The target is ferrous iron transport protein A from Bacteria candidate phyla.

Target sequence: MKGWKRFQKILTKEPRLFFMEKRMKLTDLRQGEKAKVLSLFGGANFVCKVKNMGITEECFIEVLKNDGRGPLIIKQDGSKIVIGRMMASRIEVEKL

Starting nanobody, numbered sequentially along the chain: QVQLVESGGGLVQPGGSLRLSCAASRSISSFLIMGWYRQAPGKERESVASHIEGQEAKYADSVKGRFTISRDNAKNTVYLQMNSLKPEDTAVYYCTTVEQSKLRQSWGQGTQVTVSS

Computed backbone of the complex, before any changes:
Amino acid sequence: MKGWKRFQKILTKEPRLFFMEKRMKLTDLRQGEKAKVLSLFGGANFVCKVKNMGITEECFIEVLKNDGRGPLIIKQDGSKIVIGRMMASRIEVEKL
Amino acid sequence: QVQLVESGGGLVQPGGSLRLSCAASRSISSFLIMGWYRQAPGKERESVASHIEGQEAKYADSVKGRFTISRDNAKNTVYLQMNSLKPEDTAVYYCTTVEQSKLRQSWGQGTQVTVSS
Repeated sequence: MKGWKRFQKILTKEPRLFFMEKRMKLTDLRQGEKAKVLSLFGGANFVCKVKNMGITEECFIEVLKNDGRGPLIIKQDGSKIVIGRMMASRIEVEKL
Repeated sequence: QVQLVESGGGLVQPGGSLRLSCAASRSISSFLIMGWYRQAPGKERESVASHIEGQEAKYADSVKGRFTISRDNAKNTVYLQMNSLKPEDTAVYYCTTVEQSKLRQSWGQGTQVTVSS
């Protein structure tokens, strides 16, 4: 199974802490918004790179900067992470 | 880092009640999220109840009306009141929290709940 289809199947039966499905891309979050990471859309190299930055499924993040043009700055586990918009657009989140 | 210790599990007959406790090593007033998950043998972990700061508590459909999440800030303790227990509720119950400042999630080690006649 590839990217988007695998993503959709993963979400159909997963337990959810918040019981609401406000699914969106990381790039859609505004400054100050918090979310749980649901899925990473990409091949093994992309997934490995994102996980090495500290972004994994089920982790919690806050958007510190998103002006719509440059990279995003997010907080995760007390650390600031700079992530490019292309990579961020492949990360699905559930807005809190 | 927050340490969480669950207690209050045990063996109970169908229709009975239990109250689970989750003692935190830090002030629970600083938590963004407090929640309870459960995992039955051979099944995947499922969310049971959660509370996000500033929002209403949320519950799995299978436990609505029977379970209530609450907290006591003075005791740094989160509770899950479980009423009208059914054999299907048998599982290990885990407490989880997410700190407001770091967004760091912590988990307890779990407490066994067994509902059996």

All structures and effects described here are computed predictions, and none has been checked by experiment.

The first mutant combines I28V in CDR1 with L103M and Q105K in CDR3, and the predicted effect is positive. Binder L103 lies against target K34, F60, I61 and E62. Methionine keeps those neighbors, reaches K75 as well, and forms a backbone hydrogen bond with target D77. Binder residue 105 stays on target F60, while residue 28 makes no lasting contact in either form. The longer, more flexible methionine may fit better, though the pose also moves and no change is isolated. This mutant becomes the template, the best design so far and the basis for further changes.

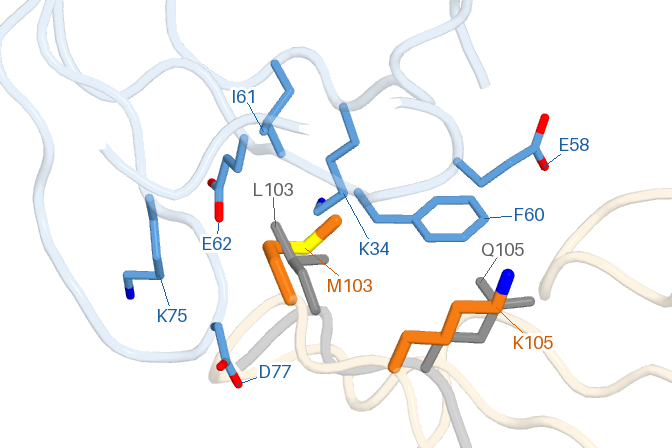
L103M and Q105K near target K34, F60, I61, E62 and K75, with old side chains in gray, new ones in orange and target residues in blue. Dashes in these pictures mark polar contacts in a single prediction; the text goes by what most predictions agree on, which may be fewer bonds.

With Q55E in CDR2 and K102S and R104K in CDR3, the predicted effect is strongly negative. Binder S102 keeps the backbone hydrogen bonds to target D77 and G78 but no longer rests against G78. Binder K104 retains the salt bridge to D77 but lacks arginine's hydrogen bond to its backbone. Binder residue 55 loses its faint contact with target K22 and L96, and M103 loses its bond to D77. A looser hold on this target loop is a plausible cause.

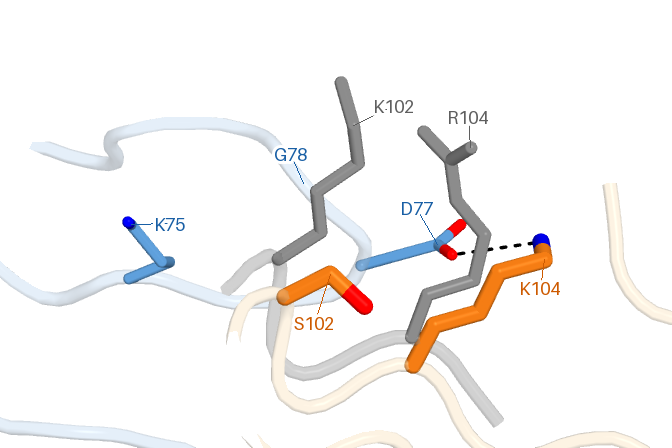
K102S and R104K beside target K75, D77 and G78.

Pairing K58R in CDR2 with K102T has a positive predicted effect. Binder T102 preserves both the backbone bonds to target D77 and G78 and the close fit against G78, and its branched side chain may favor an extended backbone. Binder residue 58 remains a positive charge near target K22. The bond from binder M103 to target D77 disappears here too, so it seems dispensable. The contacts do not explain the gain, but both changes enter the template.

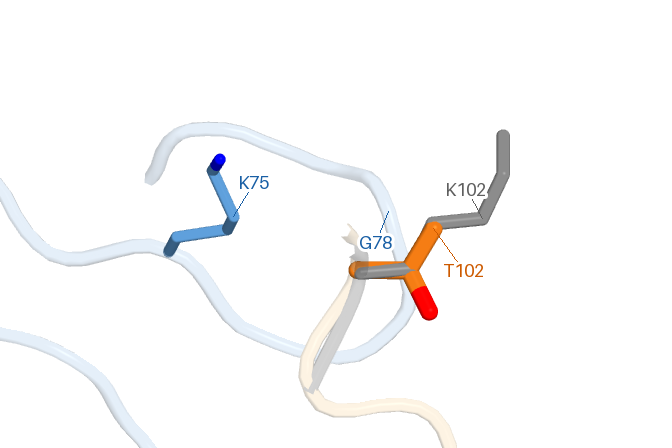
K102T next to target K75 and G78.

For L32H in CDR1 with S101V in CDR3, the predicted effect is sharply negative. Histidine still touches target K34, as leucine does, and valine keeps the backbone hydrogen bond to target K75, yet the pose shifts. A polar ring may suit the hydrocarbon stem of K34 less well, or valine may crowd the binder loop, but the contacts single out neither.

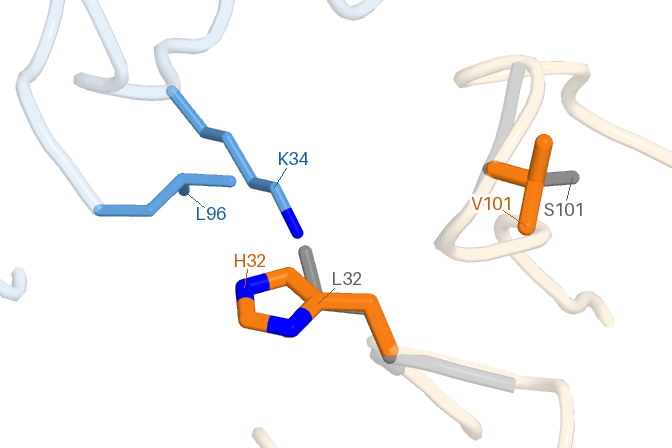
L32H and S101V with target K34 and L96, the old binder superimposed on the new pose.

T102G and M103V together give a large negative predicted effect. The mutant cannot be placed reliably on the target, so only the template's contacts offer clues. Glycine removes the side chain beside target G78 and makes the backbone more flexible, while valine is probably too short to span the target surface from K34 and F60 to K75.

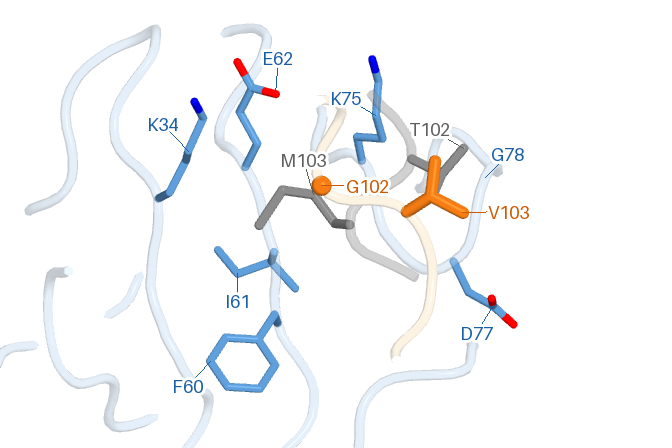
T102G and M103V overlaid on the template's pose, with target K34, F60, K75, D77 and G78.

The next mutant carries I52Y and R58E in CDR2 and Q100E in CDR3. Its predicted effect is strongly negative, despite new salt bridges. Binder E58 turns a likely repulsion with target K22 into a charge pair, and binder E100 pairs with target K34, which glutamine only grazes. Tyrosine at binder position 52 stays against target L96. The contacts leave the loss unexplained, a reminder that added charge pairs do not guarantee a better design.

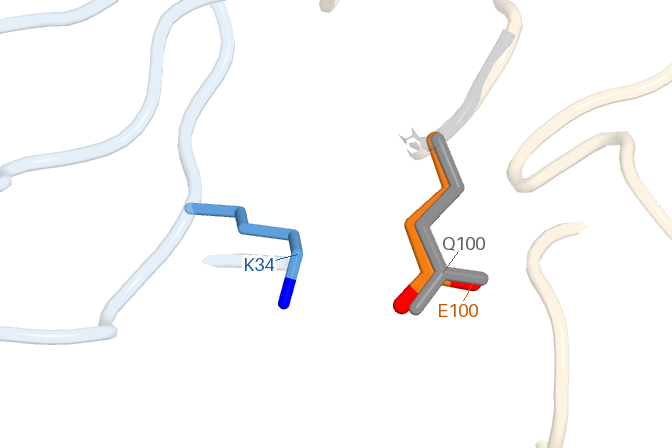
Q100E beside target K34.

V98W and M103H, both in CDR3, have a markedly negative predicted effect, and no dependable binding pose emerges. In the template, binder V98 and M103 both lean on target F60. Tryptophan may be too bulky for the valine's space, and the rigid, polar histidine may be unable to follow the surface as methionine does.

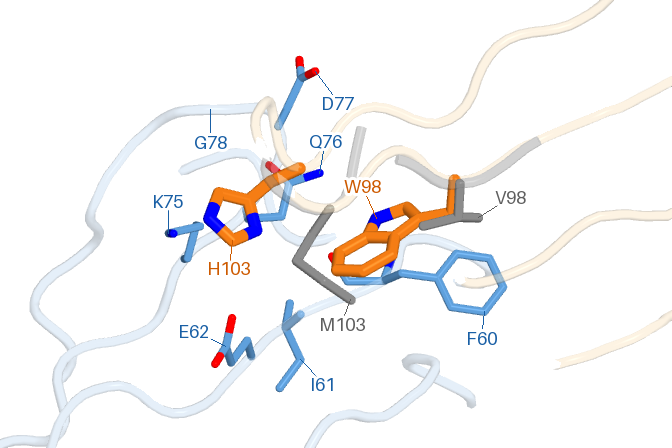
V98W and M103H overlaid on the template's pose, near target F60, I61, E62 and K75.

The predicted effect of L32Q, S101D and M103R is also strongly negative, with the binder's placement left uncertain. Two hydrophobic binder side chains that touch target K34 become polar or charged. Arginine would bring positive charge near target K34 and K75, and aspartate adds a charge where the binder backbone bonds to K75. Any of these could disturb the fit.

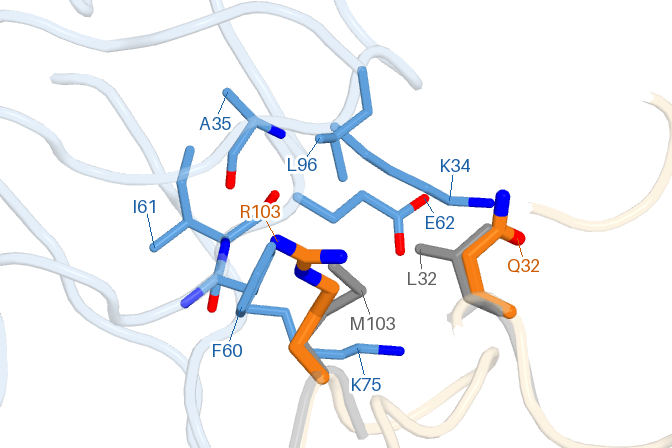
L32Q and M103R overlaid on the template's pose, near target K34, F60, E62, K75 and L96.

Three CDR3 changes, V98T, S101T and R104N, produce a large negative predicted effect. No trustworthy pose is found. Threonine resembles valine in shape but would put a hydroxyl against target F60, and at binder position 101 it adds a branch beside the backbone bond to target K75. Asparagine cannot form the salt bridge that binder R104 makes with target D77. Their separate costs are unknown.

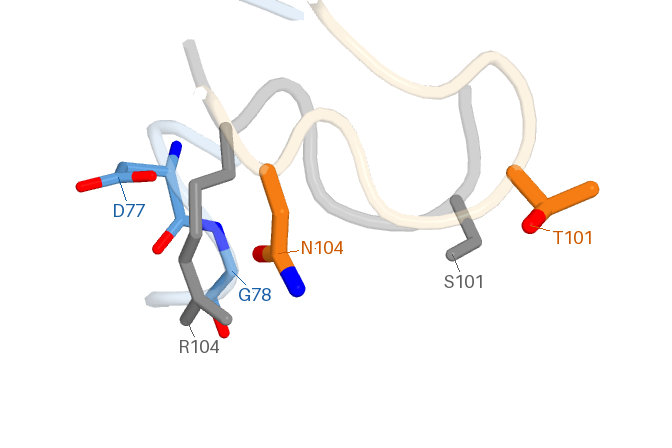
S101T and R104N with target D77 and G78.

When CDR1 takes L32S and I33L, the predicted effect is heavily negative. Serine replaces leucine's nonpolar contact with target K34 by a hydrogen bond. Binder L33 still meets target F60 but loses the contact that isoleucine makes with L96. The mutant may simply bury too little hydrophobic surface, which an exposed hydrogen bond would do little to offset.

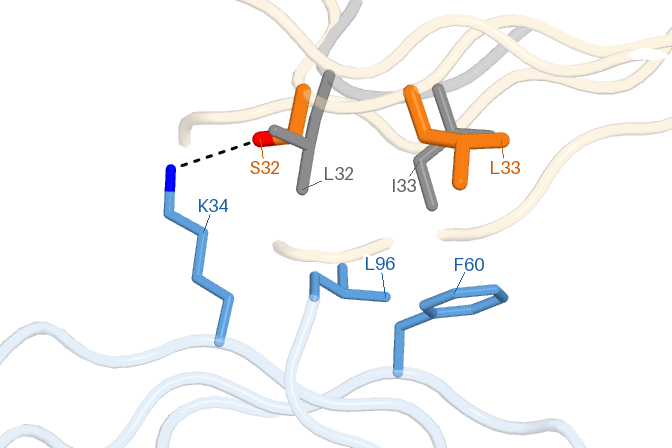
L32S and I33L beside target K34, F60 and L96.

Q55Y with V98W is strongly negative in predicted effect and yields no reliable pose. Binder Q55 only brushes target K22 and L96 in the template, whereas V98 sits directly on target F60. Both mutants with V98W lose their pose, which suggests limited room there, although each carries another change.

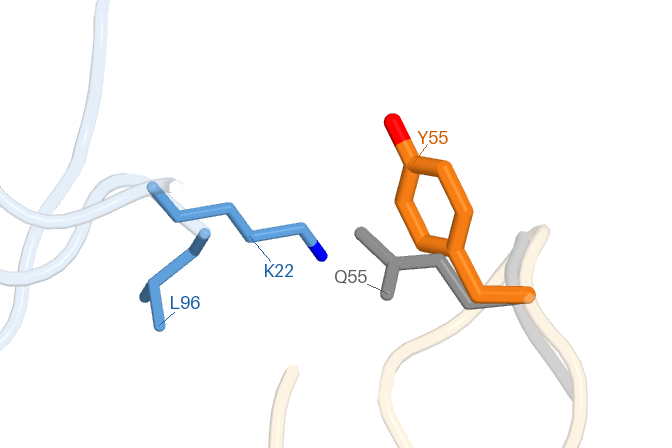
Q55Y overlaid on the template's pose, near target K22 and L96.

Introducing Q100H, T102W and M103W into CDR3 has a large negative predicted effect, again without a credible placement. Binder Q100 is only lightly engaged, but T102 and M103 lie close against the target. Two adjacent tryptophans probably cannot fit there while the backbone stays within bonding distance of target D77 and G78.

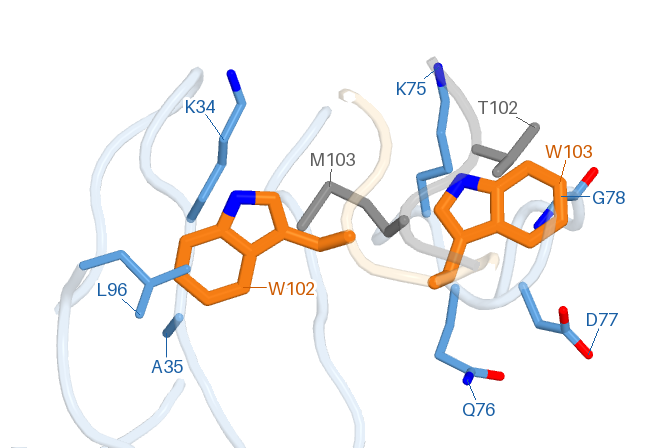
T102W and M103W overlaid on the template's pose, near target K34, K75, Q76, D77 and G78.

For I33L, R58Y and S101T, the predicted effect is strongly negative. Binder L33 again keeps target F60 and lets go of L96. Tyrosine removes the positive charge near target K22 but finds no stable partner, and binder T101 retains the backbone bond to target K75. These modest differences do not clearly account for so large a drop, although I33L and S101T have each appeared in another unfavorable mutant.

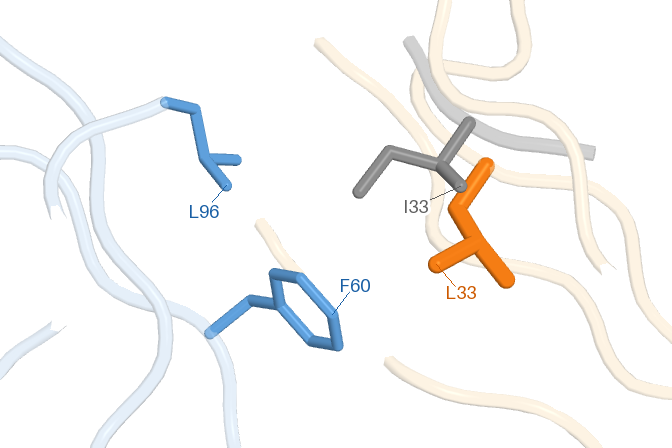
I33L beside target F60 and L96.

I33W and M34V in CDR1, together with Q100D, have a positive predicted effect. Binder W33 offers a broad aromatic face to target F60. Like leucine, it gives up target L96, but this time binder L32 takes over that contact. Binder D100 forms a salt bridge with target K34, where glutamine makes only glancing contact. Binder residue 34 has no consistent target contact before or after, and K105 leaves target F60. The aromatic contact and the charge pair may both help, though glutamate's bridge to K34 did not rescue its own mutant. All three changes join the template.

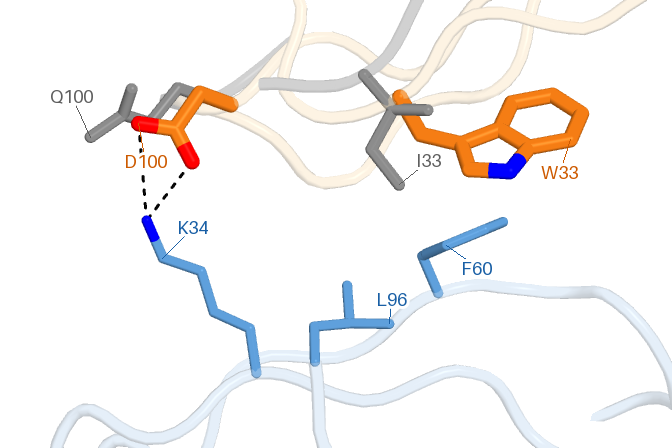
I33W and Q100D beside target K34, F60 and L96.

With R104S and K105R in CDR3, the predicted effect is neutral. Serine still touches and hydrogen bonds to target D77, but the salt bridge is gone. Meanwhile binder R105 gains a salt bridge to target E58 and a hydrogen bond to its backbone, where lysine hardly makes contact. The gain and loss may cancel, and arginine at 104 is evidently replaceable in this setting. The template stays as it is.

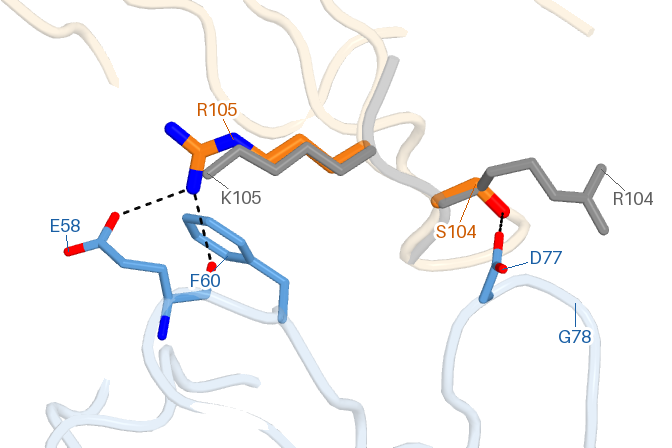
R104S and K105R near target E58, F60, D77 and G78.

The CDR2 pair I52V and E53L has a positive predicted effect. Binder I52 only skims target L96 in this template, while the smaller valine settles against it. Binder residue 53 has no persistent target contact as glutamate or leucine, so any contribution is probably indirect, perhaps through loop shape or charge. Both changes are kept.

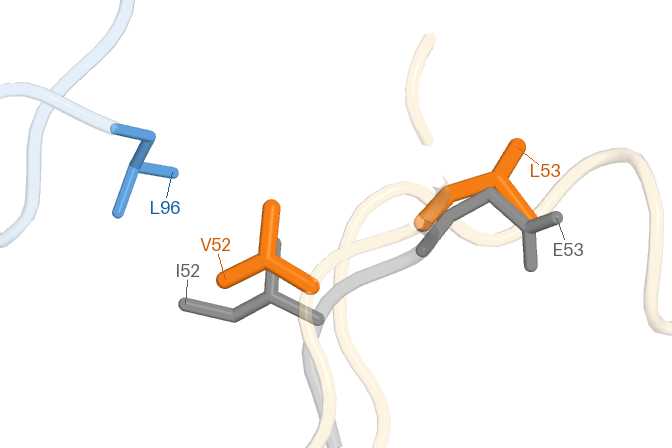
I52V and E53L with target L96.

This mutant is the best design overall, with a confidently modelled interface and a large predicted improvement over the start.

Final sequence: QVQLVESGGGLVQPGGSLRLSCAASRSVSSFLWVGWYRQAPGKERESVASHVLGQEARYADSVKGRFTISRDNAKNTVYLQMNSLKPEDTAVYYCTTVEDSTMRKSWGQGTQVTVSS

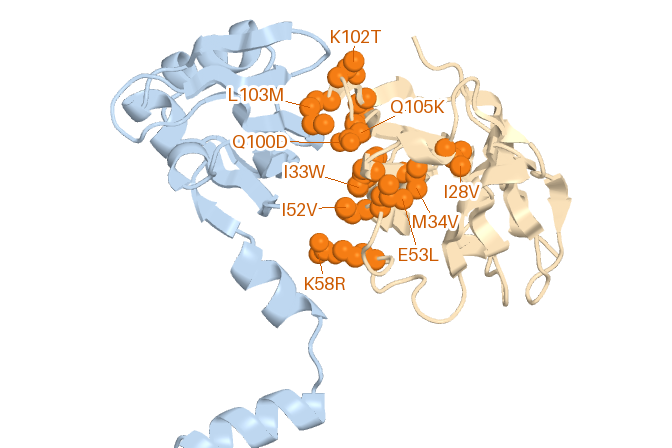
The final complex, with the target in pale blue, the binder in pale orange and side chains that differ from the start as orange spheres.

The predictions favor a binder that covers target F60 and L96 with nonpolar side chains. Binder W33, V98 and M103 surround F60, with the flexible methionine also reaching target K34, I61, E62 and K75. Binder L32 and V52 cover target L96, and L32 also lies along K34. Next to this patch, the backbone of binder S101 and T102 bonds to target K75, D77 and G78, an arrangement that does best with serine at 101 and threonine at 102.

Complementary charges complete the modelled interface. Binder D100 pairs with target K34, R104 with target D77, K105 with target E58 and R58 with target E94, while framework Y37 also hydrogen bonds to E58. The pairs at 58 and 105 appear in the final model without further changes at those positions, so they probably depend on small differences in pose.

The predictions argue against polar residues at binder position 32, leucine at 33, tryptophan or threonine at 98, replacing serine at 101, glycine or tryptophan at 102, and short, aromatic or charged residues at 103. Every mutant carries several changes, so these are warnings from combinations rather than proven individual effects. Overall, the predictions favor preserving the hydrophobic fit and the CDR3 backbone bonds first, and adding charge pairs around them.